# Side-chain swaps in a minibinder against a G-D-S-L lipolytic enzyme

The target was a G-D-S-L lipolytic enzyme from Acetivibrio thermocellus, possibly a single domain of it.

Target sequence: MASPVIYQAEDAIIYNAILETVNAGYTGSCYVNYHNEVGGYIEWNVNAPSSGSYALIFRYANGTTANRPMRITVNGNIVKPSMDFVSTGAWTTWNEAGIVANLNQGNNVIRATAIASDGGPNVDYLKVFSANAFQPVSLEHHHHHH

Starting binder: MKKVTLTLNPDEDSQEEFKSKDKSIEVRLEIKKEDDGIKIILSDKDGKQIFSADAPKNVDVILEYLAQELSKKLE

Structure prediction before any mutation:
């Protein structure tokens, strides 16, 4: 299994969000806090050594009691319209939420966009590693890909 | 027989609970089948969710990841 690569949120492109250090437990120099509105995003440039399935693991905190879902896109394509980021019980409690998605060899743009009026969770980083997928091959599975 | 194991070969249609008794880590693993894939949820001994993943058809890599992360906490 390939070693995971960590992409800190503070090294990403952000929109309608701020860099913050108020709540302890993050790694690196800071974390991202979304504005309390729909549409803020964090956007990472992620290198994939080969095309295929990858696990995308977000380290986050949500100190509220409400879900703070986000839309996840890869290279502009929606891979999850509403990904759950449920309560962690405190702003200083950091959990992980992930999704498996296909990436192209080379650079991939991964964006997490807040879709609730309260904004997204606080996000520390995105962790990426190759996932072994049972792939449809050739014509055995209705001529389909990933 | 054993309900307390770390497994790398999940059953897509099952809910599995396990715990480790060395180095004080107790977790519950749930695997939920959904319309568009599999959702994997890890909770602590108090039932508080500490990890989740949406894994369409390849849960093995997520379980292997979790086994490695839990093993690091036992070191």

All structures were predicted, and every effect on binding was computed from the modelled interface rather than measured.

## The fourth strand and its neighbours

The first mutant combined A53→Q, in the binder's fourth strand, with V61→L, in its helix, and scored far below the starting design. A53 had rested on target G98, and V61 on target F129 and A131, but the mutant could not be placed reliably on the target. Either larger side chain may have crowded the interface.

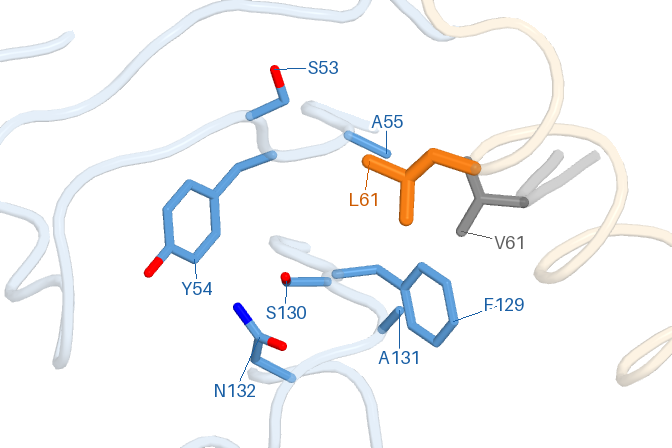
V61→L near target A55, F129 and A131, with the old side chain gray, the new one orange and target residues blue. Each close-up shows one of several predicted models, with close polar atoms joined by dashes; only those that persist from model to model count as bonds in the text.

K39→R, in the third strand, was predicted to be neutral. Arginine kept lysine's salt bridge to target D84, suggesting that either positive side chain served, although the binder shifted and its D36 lost a salt bridge to target K80.

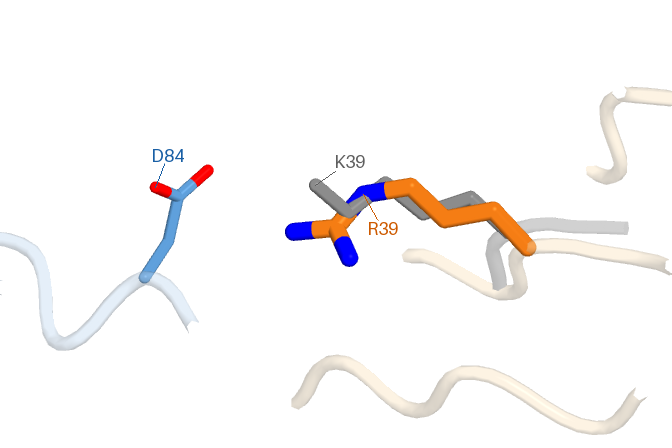
K39→R beside target D84, with the old binder laid onto the new pose.

## The helix and the loops flanking the strand

The helix swap E64→D scored level with the working design, still the starting sequence. Glutamate had lain against target M1, whereas in a shifted pose the shorter, equally negative aspartate only grazed target Q135 and V137.

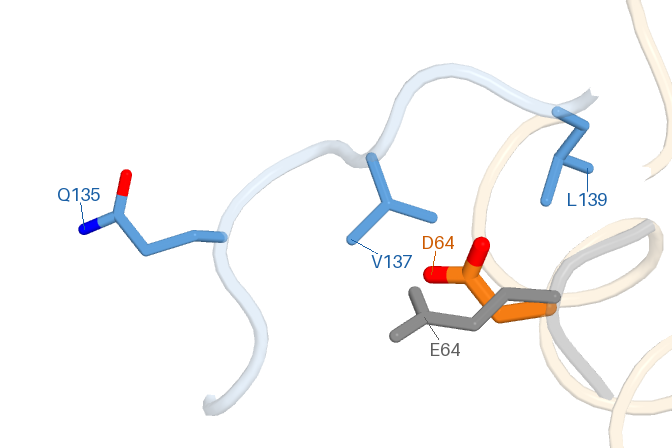
E64→D near target Q135, V137 and L139, with the old binder laid onto the new pose.

Q49→H, in the loop before the fourth strand, was predicted to be deleterious. Both residues touched target V86 and made a backbone hydrogen bond to target N95, so the contacts left the decline unexplained.

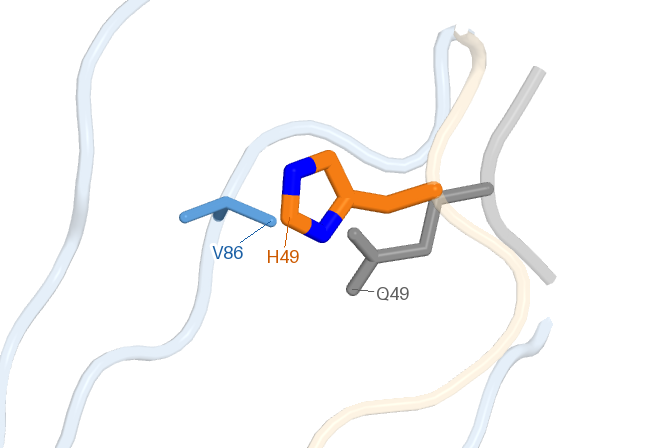
Q49→H beside target V86.

A mutant pairing Y65→A and Q68→E in the helix scored far below the working design. Tyrosine had hydrogen-bonded to target E96 and K127 and lain against both, as well as target F129. Alanine reached only target I57 and F129. Residue 68 left target M1 to touch F129 and form a salt bridge with K127, but the shifted pose also brought binder K72 near that like-charged lysine. Losing tyrosine's ring and hydroxyl was a plausible cause, though neither swap was tested alone.

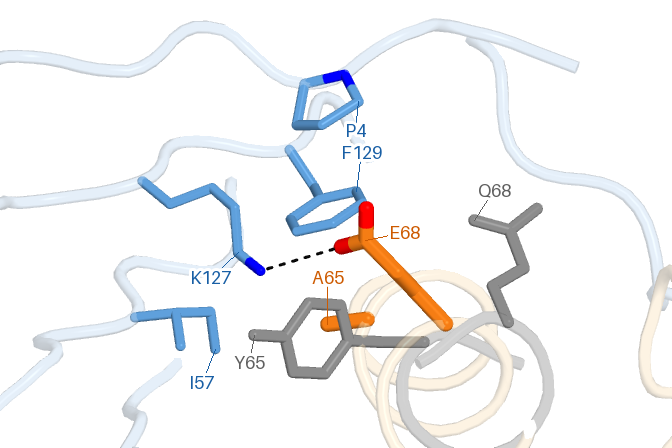
Y65→A and Q68→E near target I57, K127 and F129, with the old binder laid onto the new pose.

N58→I, in the loop leading to the helix, was predicted to be harmful. Asparagine had brushed target A131, while isoleucine found no lasting partner. The binder moved, losing the salt bridge from its D36 to target K80 and the backbone bond from its D54 to target V100.

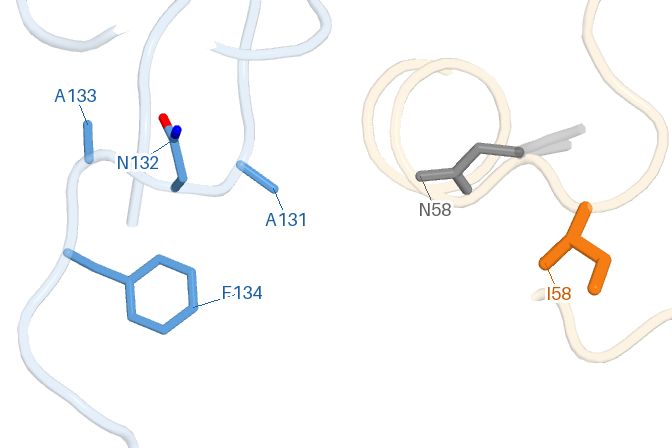
N58→I near target A131, N132, A133 and F134.

At the same position, N58→Q was predicted to be harmless. Glutamine also lacked a lasting contact, but the pose shifted without breaking those bonds. The loop may therefore have suited a polar amide better than a branched hydrophobic group.

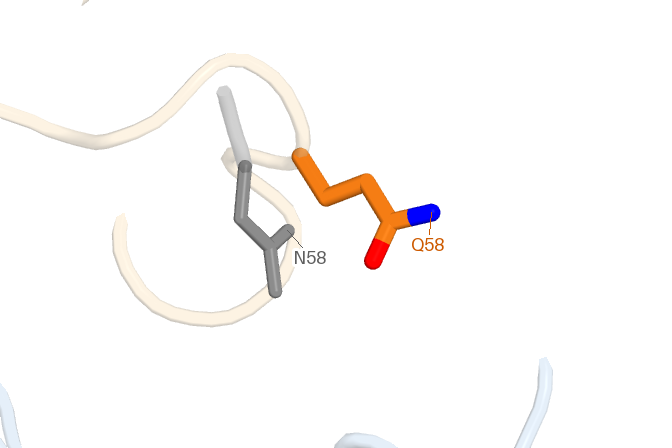
N58→Q, with the old binder laid onto the new pose and no target residue close enough to draw.

## The paired strand edge and the adjoining surface

With A53→D alone, the binder scored far below the working design. Aspartate still met target G98, but binder D54 lost its contact with target I99 and its backbone bond to V100, and approached the like-charged target D84. The salt bridge from binder D36 to target K80 also disappeared. Position 53 probably had little room for a larger, polar group, which would also fit the earlier glutamine mutant.

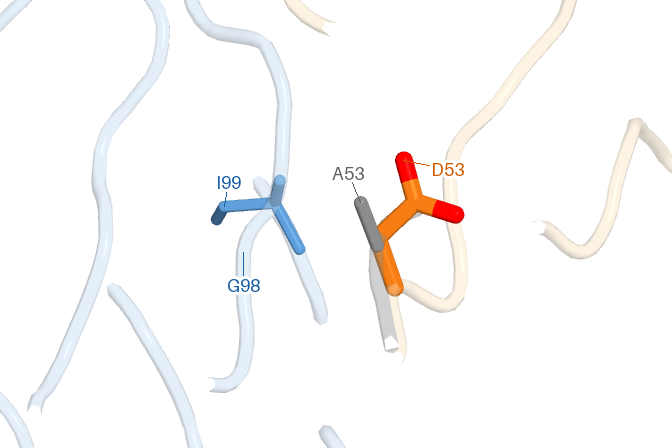
A53→D beside target G98 and I99.

E64→N, in the helix, was predicted to be beneficial, and this mutant became the working design. Asparagine only skimmed target M1, where glutamate had packed, while binder A55 gained a contact with target V100. Since the similarly sized aspartate had made no difference, removing the negative charge may have mattered, although no direct contact showed why.

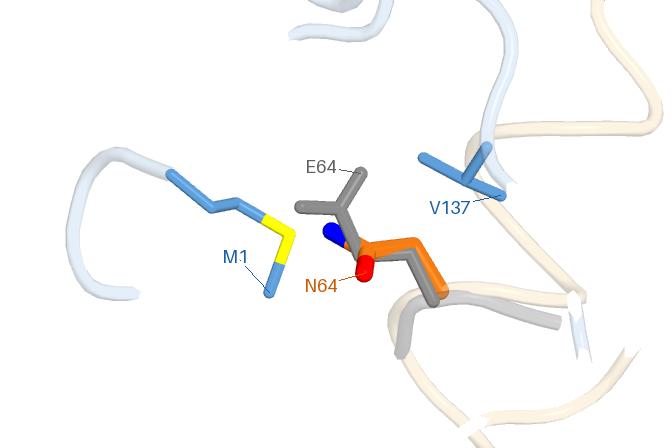
E64→N near target M1 and V137, with the old binder laid onto the new pose.

R28→K, in the second strand, left the predicted binding essentially unchanged. The swap preserved the charge, and neither residue held a contact with the target.

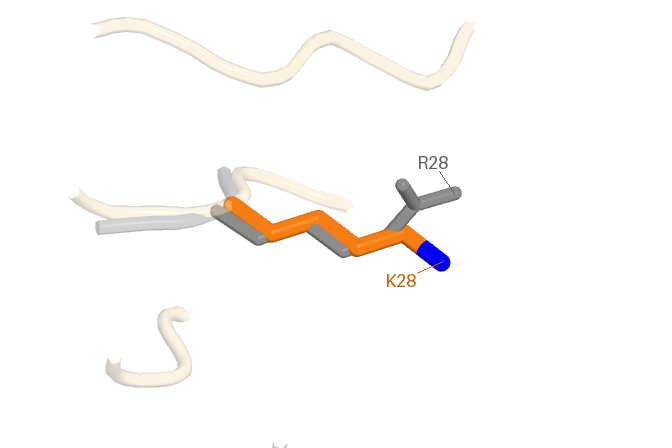
R28→K, with no target residue close enough to draw.

The mutant carrying P56→K in the fourth strand and V61→I in the helix scored above the working design and replaced it, retaining N64. Proline had touched only target V100, whereas lysine lay along both I99 and V100 and hydrogen-bonded to the backbone of target V79. Isoleucine kept valine's contacts with target F129 and A131 and added Y54, A55 and S130, as might be expected of a slightly larger branched side chain. The shifted pose also set binder Y65 and Q68 against target F134, while binder Q49 and N58 lost contacts. Both swaps broadened the packing, and the gain could not be assigned to either alone.

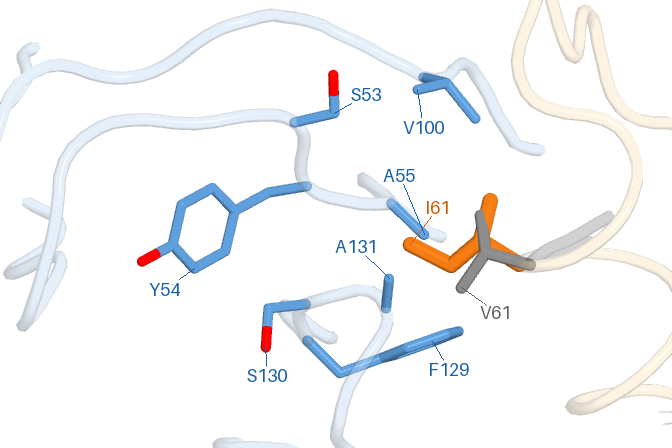
V61→I among target Y54, A55, F129, S130 and A131.

## Loops and the rim of the interface

The loop swap K48→N was predicted to be neutral. Lysine had touched target T88 and hydrogen-bonded to its backbone, and the shorter asparagine did neither. In the shifted pose, binder K3 and V4 paired with target L139 and S138 while binder I61 lost some packing, so gains and losses may have cancelled.

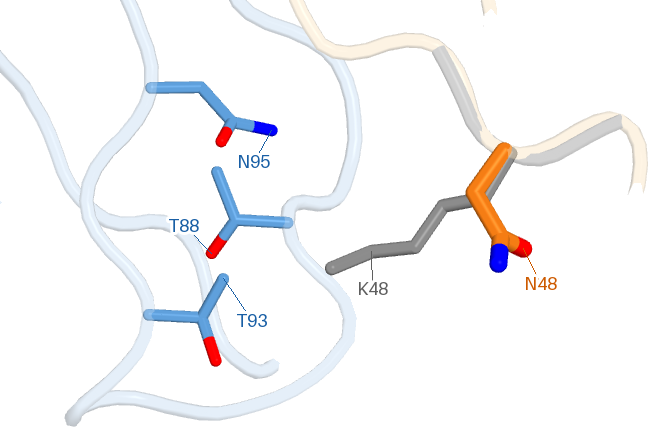
K48→N near target T88, T93 and N95.

L8→I, in a loop near the binder's N terminus, scored about the same as the working design. The pose moved, but neither hydrophobic residue engaged the target.

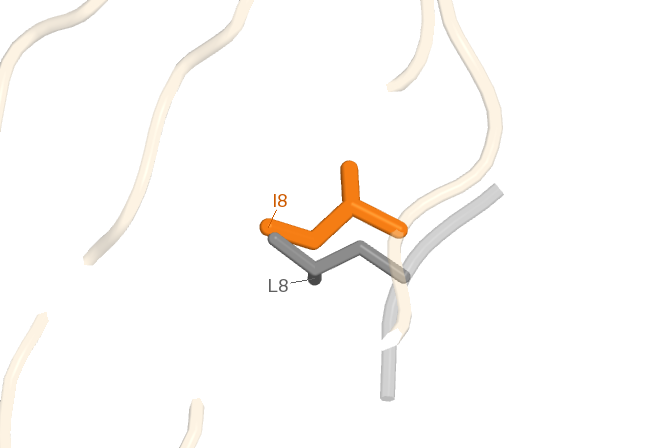
L8→I, with no target residue close enough to draw.

L8→M was likewise predicted to be harmless. The more flexible methionine found no stable partner on the target either.

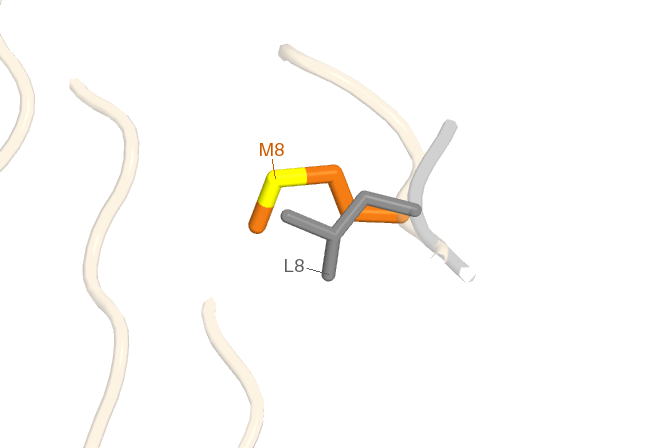
L8→M, with no target residue close enough to draw.

For E34→A, in the second strand, the prediction was again neutral. Glutamate had been only at the fringe of target K80, so its charge apparently contributed little. Binder Q49 and N58 regained contacts as binder I61 gave some up.

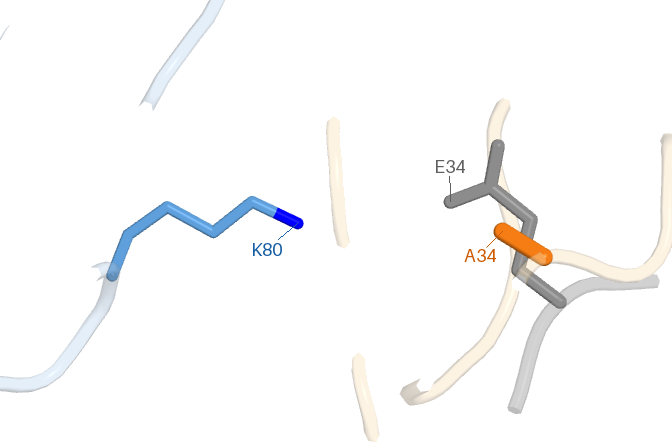
E34→A near target K80.

Together, the loop swap Q49→I and the strand swap S52→T scored on a par with the working design. Isoleucine kept the backbone bond to target N95 and restored packing on target V86. Threonine kept serine's backbone bonds to target E96 and G98, consistent with a pairing that relied on the main chain.

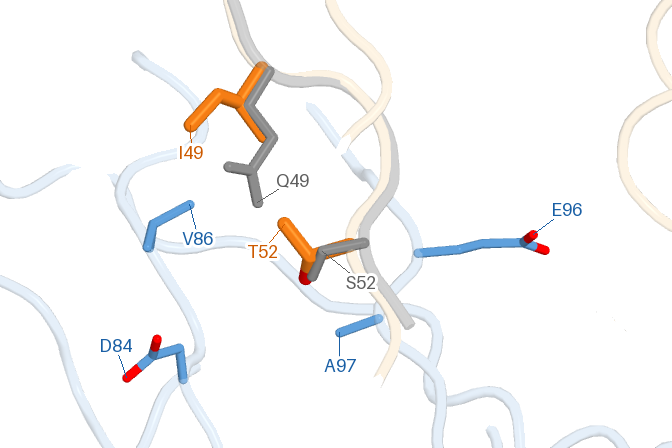
Q49→I and S52→T near target D84, V86, E96 and A97.

T5→S, near the N terminus, combined with A67→G, in the helix, was predicted to be neutral. Neither original residue had a persistent target contact. Serine just reached target L139 and E140, and glycine touched nothing.

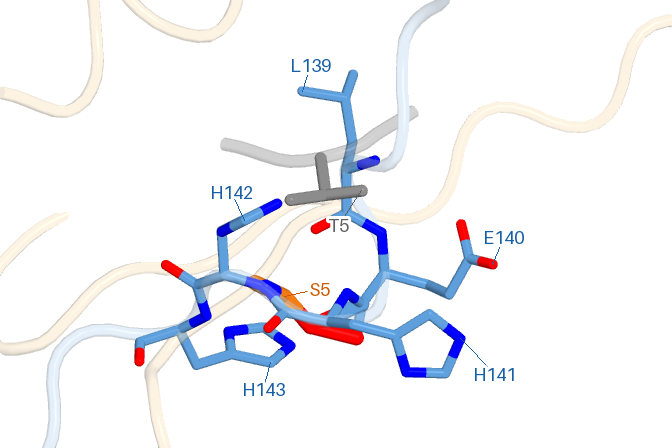
T5→S near target L139, E140 and H141, with the old binder laid onto the new pose.

## The interface as a whole

The best design carried P56→K, V61→I and E64→N. It scored far above the starting design, and its interface was predicted with confidence.

Final binder: MKKVTLTLNPDEDSQEEFKSKDKSIEVRLEIKKEDDGIKIILSDKDGKQIFSADAKKNVDIILNYLAQELSKKLE

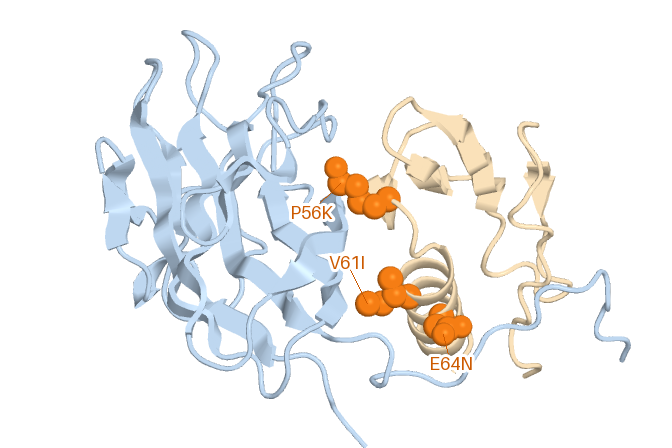
The final complex, with the target pale blue, the binder pale orange and the side chains that differ from the start as orange spheres.

The predictions favored a binder whose fourth strand paired with the target's, through backbone bonds from binder S52 and D54 to target E96, G98 and V100. Along that strand they favored a small alanine at 53, with F51 against target I57 and E96. Acidic binder D36 and D54 met target K80, and either lysine or arginine at 39 met target D84.

In the helix, the favored arrangement placed isoleucine at 61 against target Y54, A55 and F129, accompanied by lysine at 56 along target I99 and V100. Binder I62 covered target V100, Y65 bonded to target E96 and K127 while packing on F129 and F134, and uncharged asparagine was preferred to either acid at 64.

The swaps to avoid, according to the predictions, were aspartate at binder position 53, histidine at 49 and isoleucine at 58, along with the pairs A53→Q with V61→L and Y65→A with Q68→E. Peripheral binder positions 5, 8, 28, 34 and 67 tolerated the swaps tried but offered no predicted gain.